# Substitutions in a minibinder against an IPExxxVDY family protein

The target is an IPExxxVDY family protein from a Bacteroidota bacterium.

Target sequence: MAKFTLDIEYDYDFNLIGLCCHARDYKICWSINNYLGFDFTRQDNLKLITKVSTSEFSFFYYEDEDAQQEYSLISNRGTGGLLLPEQKQADYFLKLSGPVSNKQMERLIGKLKELDIIITAFPIEVEHLKSKQNLLLE

Starting binder: LIFSEEYLEAVKKFFRKYGGYDLSNEEAEELLEEYAEEFGVDPFDDDFFAEVLDFYEERRRRAQ

Co-folded model of the target and the binder:
């Protein structure tokens, strides 16, 4: 009888942007929608469950059906700590799934930096994150 | 102050979309009256709704 091994590979094929912003989550969400023409809507909080606690993070979602792209705006600061401790400088993350070119990513980051409430925005290389499993929104 | 049904629905949609709050008409009217007494009411735009949501959030914090 042949031995079978079932491996479950998690999909980290998405782009990630760190946002530094002092404003409240609904202010940054509204500002992004207004300036970039997105349609983010608040969802139930993202829950990070550990053996000792549950931490909750603000979570907004937008799907661009024409571009087949999904966007998530997620707070890095939750009830029990940071979503990504190795990225403590970021206040929020913008996660983008779907087809996007490097040029489109650069344009998006540039437009985010134009918002008054955004101190800075920067691309994050997901492969190097120790806590990247926390970004699997299921 | 008198708020049209259309205006109240716009406020309630903004609060649900950005704050995750489901306000009744009565709650929205009371909030808008309280805000208007303190700050005045700017007509129908998202900047105004964001300010009202800020006011609501601060009121909730003070009530703890």
């Amino acid at each position: 009888m042949a031995k079978f091994t079932l491996d479950i590979e998690y999909d980290y094929d998405f782009n990630l942007i760190g946002l530094c912003c002092h404003a409240r989550d609904y202010k940054i969400c509204w500002s992004i929608n207004n300036y970039l023409g997105f349609d983010f809507t608040r969802q139930d909080n993202l829950k990070l469950i550990t053996k000792v606690s549950t931490s909750e993070f603000s979570f907004f979602y937008y799907e661009d059906e024409d571009a087949q792209q999904e966007y998530s705006l997620i707070s890095n600061r939750g009830t029990g700590g940071l979503l990504l401790p190795e990225q403590k400088q970021a206040d929020y993350f913008l996660k983008l799934s779907g087809p996007v070119s490097n040029k489109q990513m650069e344009r998006l980051i540039g437009k985010l930096k134009e918002l008054d409430i955004i101190i800075t925005a920067f691309p994050i290389e997901v492969e190097h994150l120790k806590s990247k499993q926390n970004l699997l929104l299921e | 102050l008198i708020f049209s049904e259309e205006y109240l629905e716009a406020v309630k949609k903004f609060f649900r979309k950005y704050g995750g709050y489901d306000l009744s008409n009565e709650e929205a009217e009371e909030l808008l009256e309280e805000y208007a007494e303190e700050f005045g009411v700017d007509p129908f735009d998202d900047d105004f709704f964001a300010e009202v949501l800020d006011f609501y959030e601060e009121r909730r914090r003070r009530a703890q």

Every structure here is a prediction, and every outcome comes from comparing computed interfaces, not from measurement.

## Tyr18Asp + Glu57Arg

The binder's Tyr18, in helix 1, rests against target Cys29 and Trp30, hydrogen-bonds to Asn33 and bonds to Arg42 through its backbone. Its Glu57, in helix 3, lies against target Tyr26 and forms a salt bridge with Arg24.

Computed binding goes down sharply, and the starting design remains the running best. The mutant has no reliable placement on the target. Losing an aromatic ring and putting a positive charge near Arg24 could both contribute.

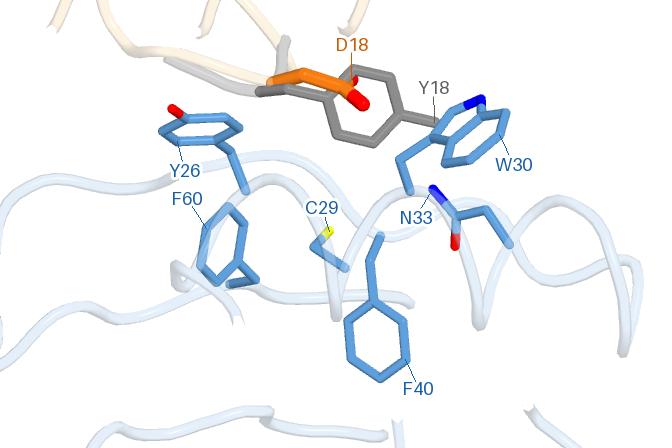
Tyr18Asp overlaid on the earlier pose near target Cys29, Trp30 and Asn33, with the old side chain gray, the new one orange and target residues blue. Only one of the repeated predictions is pictured each time, with dashes for its possible hydrogen bonds; the text counts only contacts that most of the models share.

## Arg16Val + Lys17Arg + Glu57Leu

In helix 1, Arg16 grazes target Arg42, while Lys17 forms a salt bridge with Asp39 and hydrogen-bonds to Thr41 and the backbones of Phe40 and Arg42. Glu57 meets target Arg24 and Tyr26.

Computed binding is essentially unchanged, so the start stays. Val16 makes no lasting contact, Arg17 keeps the salt bridge but drops the hydrogen bonds to Phe40 and Thr41, and Leu57 touches only Tyr26. The lost bonds may be dispensable or offset by the other changes.

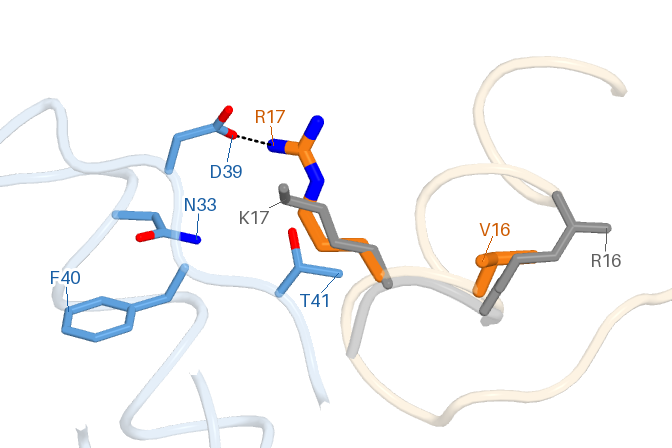
Lys17Arg and Arg16Val with target Asp39, Phe40 and Thr41.

## Gly20Tyr + Asp54Glu + Glu57Gln

Loop residue Gly20 just reaches target Arg42. In helix 3, Asp54 hydrogen-bonds to target Tyr26 and pairs with Lys27, while Glu57 pairs with Arg24.

The mutant is inferior by the score, and its pose is uncertain. Glutamate keeps the charge at position 54 but may overshoot its partners, and glutamine cannot form a salt bridge.

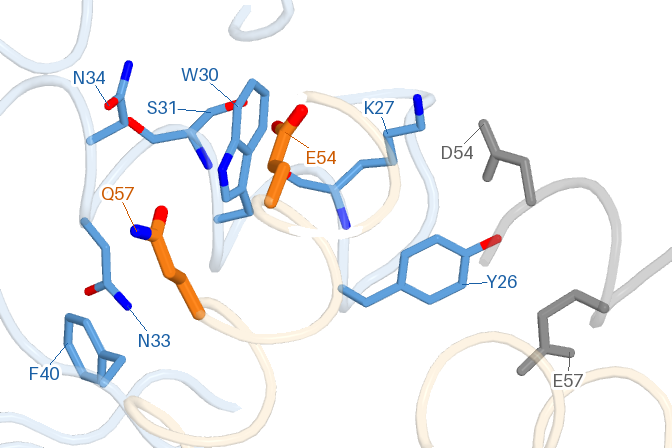
Asp54Glu and Glu57Gln overlaid on the earlier pose, with target Tyr26, Lys27 and Trp30.

## Phe14Trp + Gly19Gln + Asp54Asn

In helix 1, Phe14 leans on target Trp30 and Gly19 brushes Arg42. Asp54 engages target Tyr26 and Lys27.

The trio is predicted to impair binding severely, leaving no dependable pose. Crowding from the larger side chains is plausible, as is a cost for removing the charge facing Lys27.

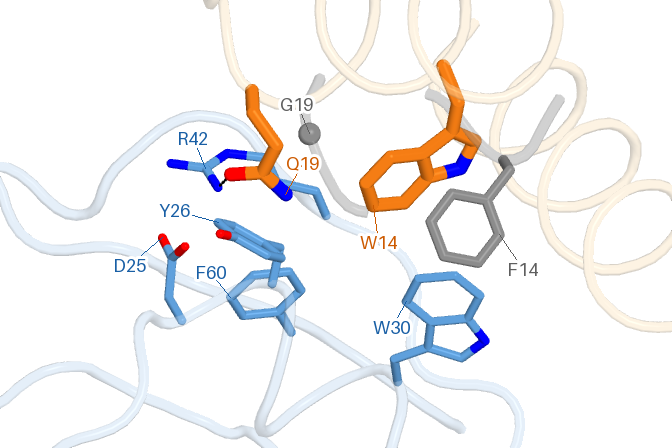
Gly19Gln and Phe14Trp with target Tyr26, Trp30 and Arg42.

## Gly20Ala + Asp54Glu

Gly20 sits at the edge of target Arg42, and Asp54 binds Tyr26 and Lys27 in the model.

These small changes are expected to hurt badly, and the binder cannot be placed with confidence. The loop may need glycine's flexibility, or position 54 a short side chain. Both mutants that alter this pair fall behind, so the explanations stay entangled.

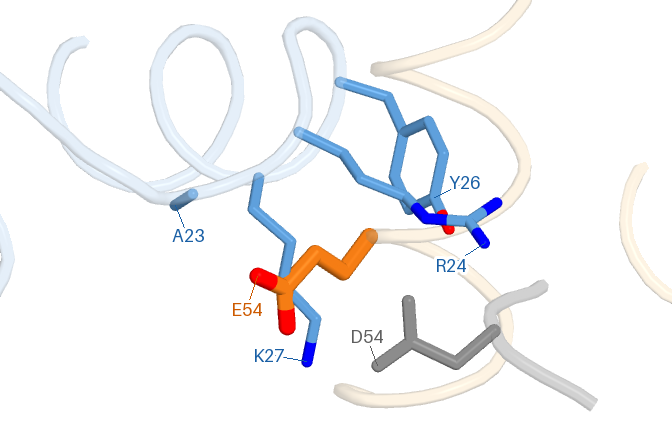
Asp54Glu overlaid on the earlier pose, with target Arg24, Tyr26 and Lys27.

## Asp22Tyr + Tyr35Phe

Neither Asp22, in the loop after helix 1, nor Tyr35, in helix 2, has a consistent contact with the target.

Computed binding goes up, and this mutant becomes the running best. The new residues make no lasting contact either, and binder Asp47 leaves target Trp30. The contacts do not explain the gain.

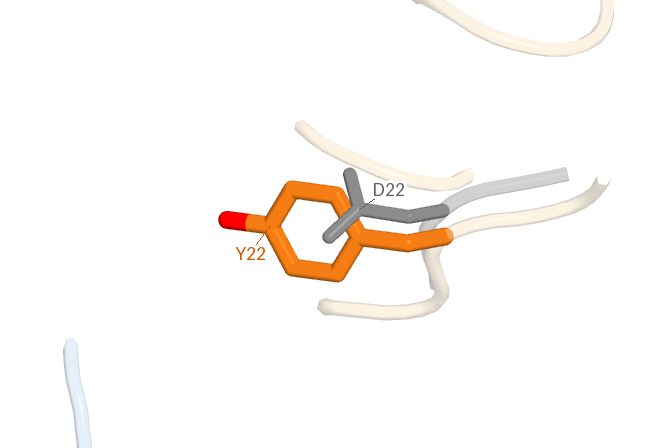
Asp22Tyr, with no target residue near enough to draw.

## Phe14Glu + Tyr18Phe

Both original rings lie against target Trp30, and Tyr18 also hydrogen-bonds to Asn33.

The pair is predicted to impair binding. Glu14 hardly reaches Trp30, while Phe18 keeps its packing but has no hydroxyl for Asn33. Binder Gly19 gains a backbone bond to Arg42, but Lys17 loses two hydrogen bonds and Ala50 leaves Trp30. Poorer nonpolar cover for Trp30 and the missing polar bonds may share the blame.

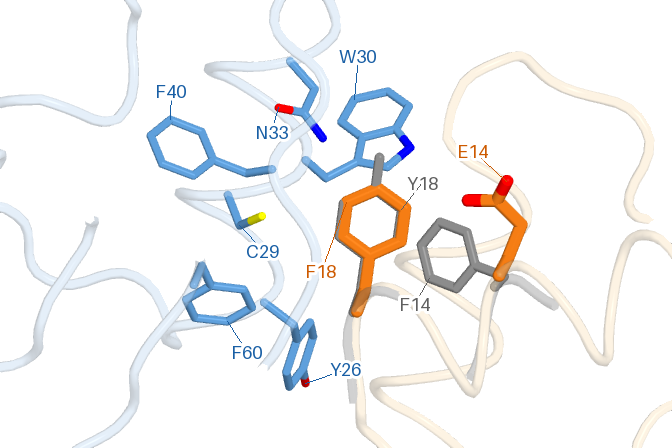
Tyr18Phe and Phe14Glu with target Cys29, Trp30 and Asn33.

## Tyr18Leu + Ala50Glu + Glu57Lys

Tyr18 spans target Cys29, Trp30 and Asn33. In the running best, Ala50 of helix 3 touches Trp30, and Glu57 touches only Tyr26.

Computed binding goes down steeply, with no trustworthy pose. Leucine lacks tyrosine's flat ring and hydroxyl, and a charged residue at position 50 may fit poorly against Trp30.

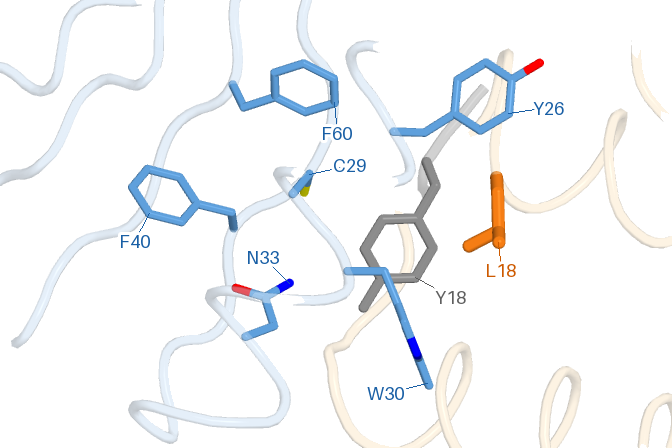
Tyr18Leu with target Cys29, Trp30 and Asn33.

## Glu38Ala + Arg59Val

Glu38 in helix 2 and Arg59 in helix 3 have no persistent target contacts.

The mutant is inferior by the score. Its new side chains also stay clear of the target, so the interface offers no explanation.

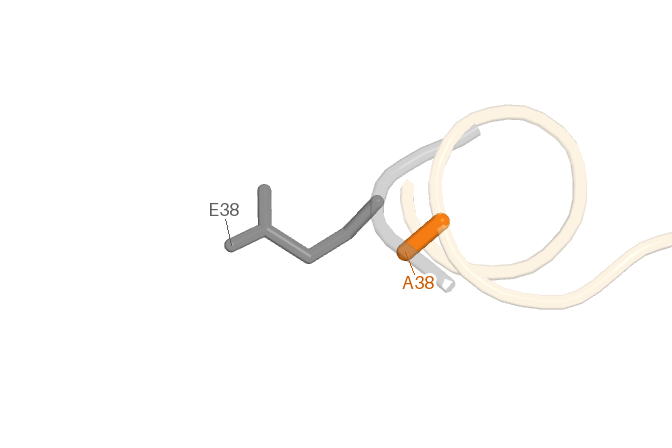
Glu38Ala with the old binder overlaid on the new pose and no target residue in range.

## Ala50Asn + Leu53Ala

These helix 3 residues each meet a target ring: Ala50 touches Trp30, and Leu53 touches Tyr26.

The substitutions are expected to hurt greatly, and no convincing pose emerges. One adds polarity and the other removes bulk, probably weakening the nonpolar surface that faces these rings.

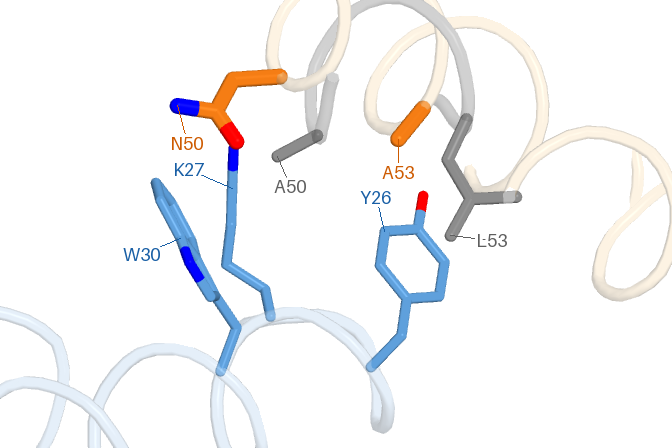
Ala50Asn and Leu53Ala overlaid on the earlier pose, with target Tyr26, Lys27 and Trp30.

## Tyr18Gln + Asp54Ile + Glu57Gln

Tyr18 covers target Cys29 and Trp30, Asp54 bonds to Tyr26 and Lys27, and Glu57 rests on Tyr26.

The mutant is far inferior by the score, and its placement is unresolved. Glutamine can hydrogen-bond but offers no ring, while isoleucine cannot pair with Lys27, so two anchoring points may be lost together.

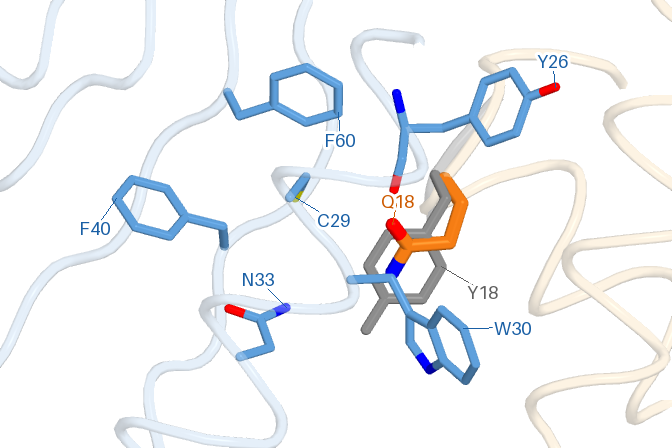
Tyr18Gln overlaid on the earlier pose, with target Cys29, Trp30 and Asn33.

## Val11Ala + Glu30Asp + Glu34Ile

Val11 lies in helix 1, and Glu30 and Glu34 in helix 2. None is in regular contact with the target.

Computed binding goes up greatly, making this the running best, with Tyr22 and Phe35 carried along. The pose shifts and helix 2 takes over from helix 3, where Ala50, Leu53 and Asp54 lose contacts. Ile34 nestles against target Tyr26, Lys27 and Trp30, and Asp30 hydrogen-bonds to Tyr26. Binder Tyr22 now reaches target Arg42 and Asn45, while Ala11 stays off the interface.

Isoleucine plausibly suits the two rings and the carbon chain of Lys27 better than glutamate does, though no substitution is tested alone.

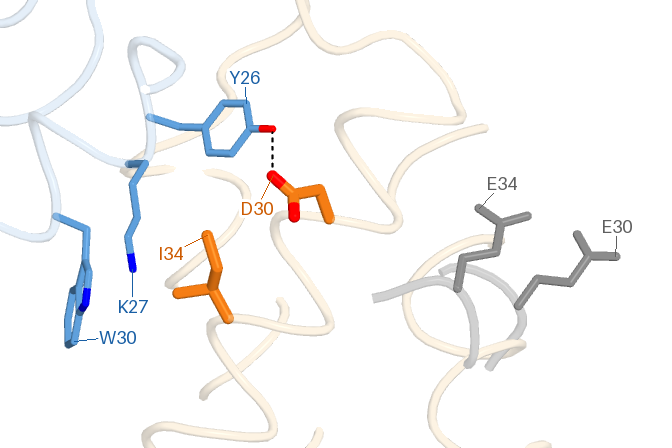
Glu34Ile and Glu30Asp with target Tyr26, Lys27 and Trp30, the old binder overlaid on the new pose.

## Leu31Val + Glu38Ala

In the new pose, Leu31 of helix 2 contacts target Tyr26, and Glu38 lies against Trp30.

Shortening both is predicted to impair binding heavily. Both contacts vanish and the pose shifts: binder Asp47, Leu53 and Asp54 return to the target, while Tyr22 lets go. The longer side chains may be what keeps helix 2 seated.

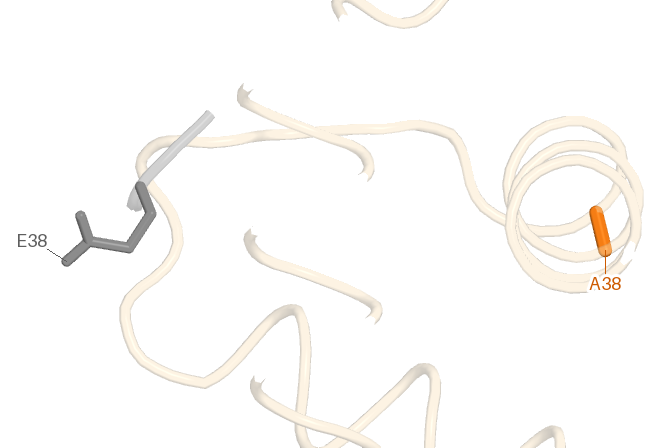
Glu38Ala with the old binder overlaid on the new pose and no target residue close enough to show.

## Phe14Ile + Gly19Pro + Glu38Leu

Phe14 and Glu38 both touch target Trp30, and Gly19 skims Arg42.

Computed binding goes down a long way, and the pose becomes unreliable. Proline may distort the end of helix 1 next to Tyr18, and the other two substitutions reshape the surface around Trp30.

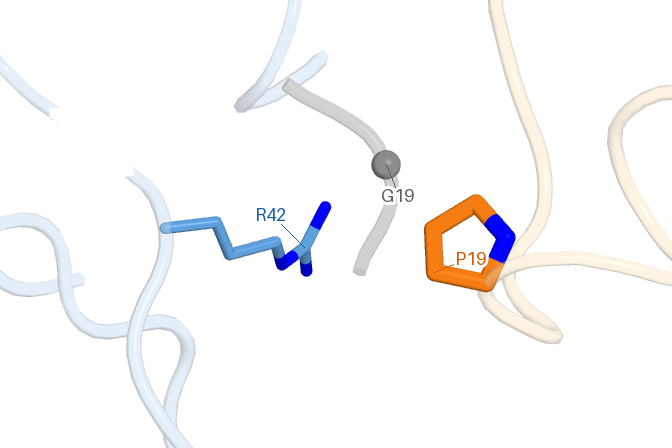
Gly19Pro overlaid on the earlier pose, beside target Arg42.

## Ser24Asp + Val52Leu

The binder's Ser24, in the loop before helix 2, and Val52, in helix 3, make no sustained target contact.

The pair is expected to hurt substantially. Neither replacement engages the target, so contacts cannot account for the drop. An effect on the binder's own fold is possible.

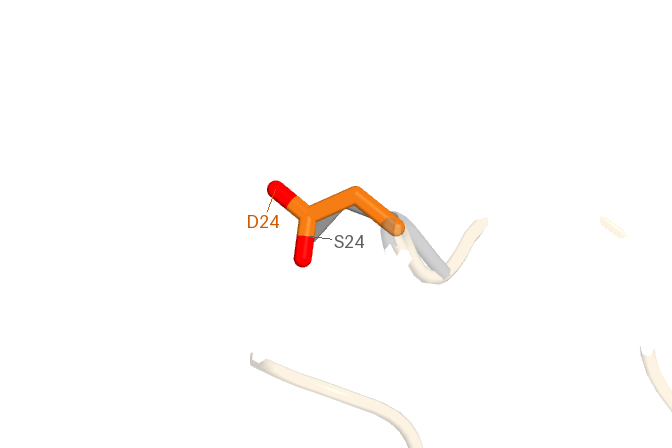
Ser24Asp, with no target residue within drawing range.

## Ser24Asp + Leu31Val + Asp42Pro

Leu31 rests on target Tyr26. The binder's loop residues Ser24 and Asp42 stand apart from the interface.

This mutant is much inferior by the score. Val31 still reaches Tyr26, and the loop positions gain no contacts. Valine may fit less snugly or destabilize the helix, but the cause is unclear.

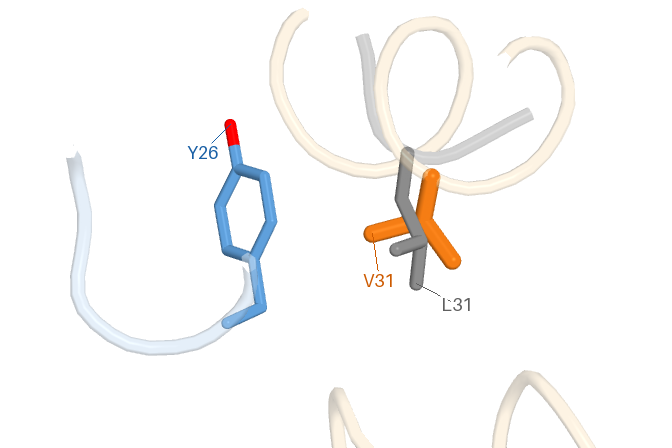
Leu31Val beside target Tyr26.

## Leu31Val + Asp42Pro

Here the binder keeps Ser24, changing only Leu31, which touches target Tyr26, and the noncontacting Asp42.

Computed binding again goes down sharply, so Ser24Asp is not needed for the loss. Val31 keeps its contact, but Glu38 slips off Trp30. All three Val31 mutants fare poorly, suggesting a preference for leucine, although each carries other changes.

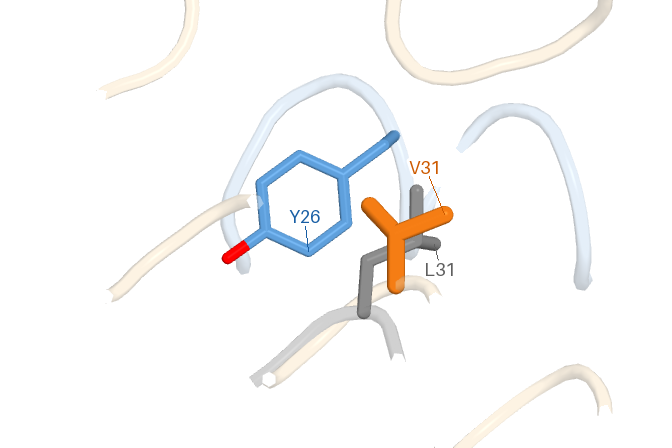
Leu31Val with target Tyr26.

## Lys17Asn + Glu38Met

Lys17 pairs with target Asp39 and hydrogen-bonds along Phe40, Thr41 and Arg42. Glu38 contacts target Trp30.

The change is predicted to impair binding strongly, and no pose is well supported. Asparagine lacks the reach and charge that lysine and arginine both offer Asp39, a likely cost, though Met38 may also contribute.

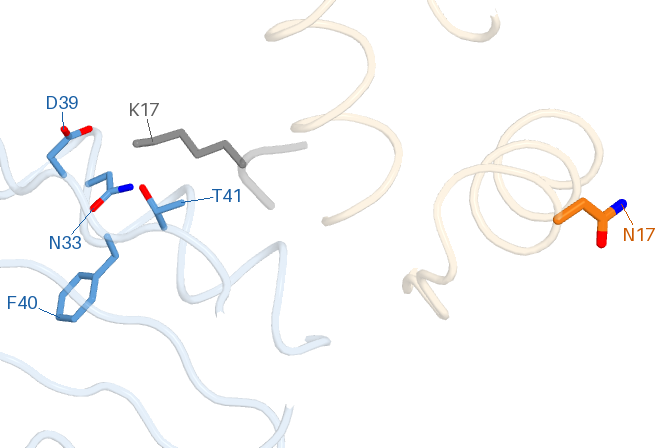
Lys17Asn overlaid on the earlier pose, with target Asp39, Phe40 and Thr41.

## Tyr7Asp + Glu29Arg + Asp54Ala

Tyr7, Glu29 and Asp54 sit in helices 1, 2 and 3, none with a firm target contact in this pose.

The set is expected to hurt considerably. Only Ala54 grazes the target, at Tyr26, but the pose shifts: binder Lys17 loses its bonds to Phe40 and Thr41, and Tyr22 leaves Arg42. The effect is probably indirect, perhaps through altered packing or charge within the binder.

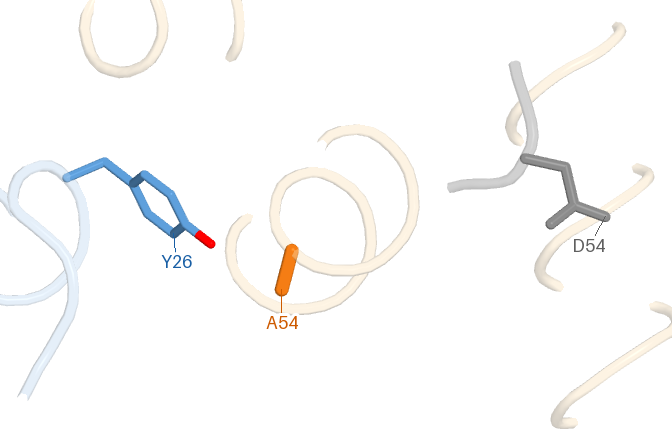
Asp54Ala with target Tyr26, the old binder overlaid on the new pose.

## What this target wants from a binder

The best design carries Val11Ala + Asp22Tyr + Glu30Asp + Glu34Ile + Tyr35Phe. It is far superior to the start by the score, and its predicted interface is confident.

Final binder: LIFSEEYLEAAKKFFRKYGGYYLSNEEAEDLLEIFAEEFGVDPFDDDFFAEVLDFYEERRRRAQ

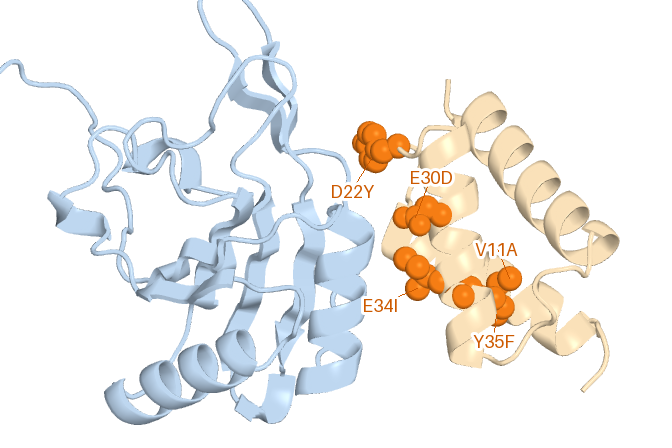
The final complex, with the target pale blue, the binder pale orange and the side chains that differ from the start as orange spheres.

The predictions favor close cover of the target's Tyr26 and Trp30. The binder surrounds Tyr26 with nonpolar Leu23, Leu31 and Ile34, plus a hydrogen bond from the short, acidic Asp30. It meets Trp30 with the rings of Phe14 and Tyr18, the branched Ile34 and the long side chain of Glu38.

Around these rings, the models favor matched polar partners: a tyrosine hydroxyl at binder position 18 for target Asn33, a long positive side chain at 17 for Asp39, and an acid, Glu27, for Arg24. Binder Tyr22 extends the interface across the target loop at Arg42, Asp44 and Asn45.

The predictions disfavor mutants that replace Phe14 or Tyr18, shorten Leu31, swap out Glu38, remove the charge at 17 or give up the glycines at 19 and 20. These lessons all come from combined substitutions, so each is tentative. Positions away from the interface also deserve care, since changing them can move computed binding in either direction.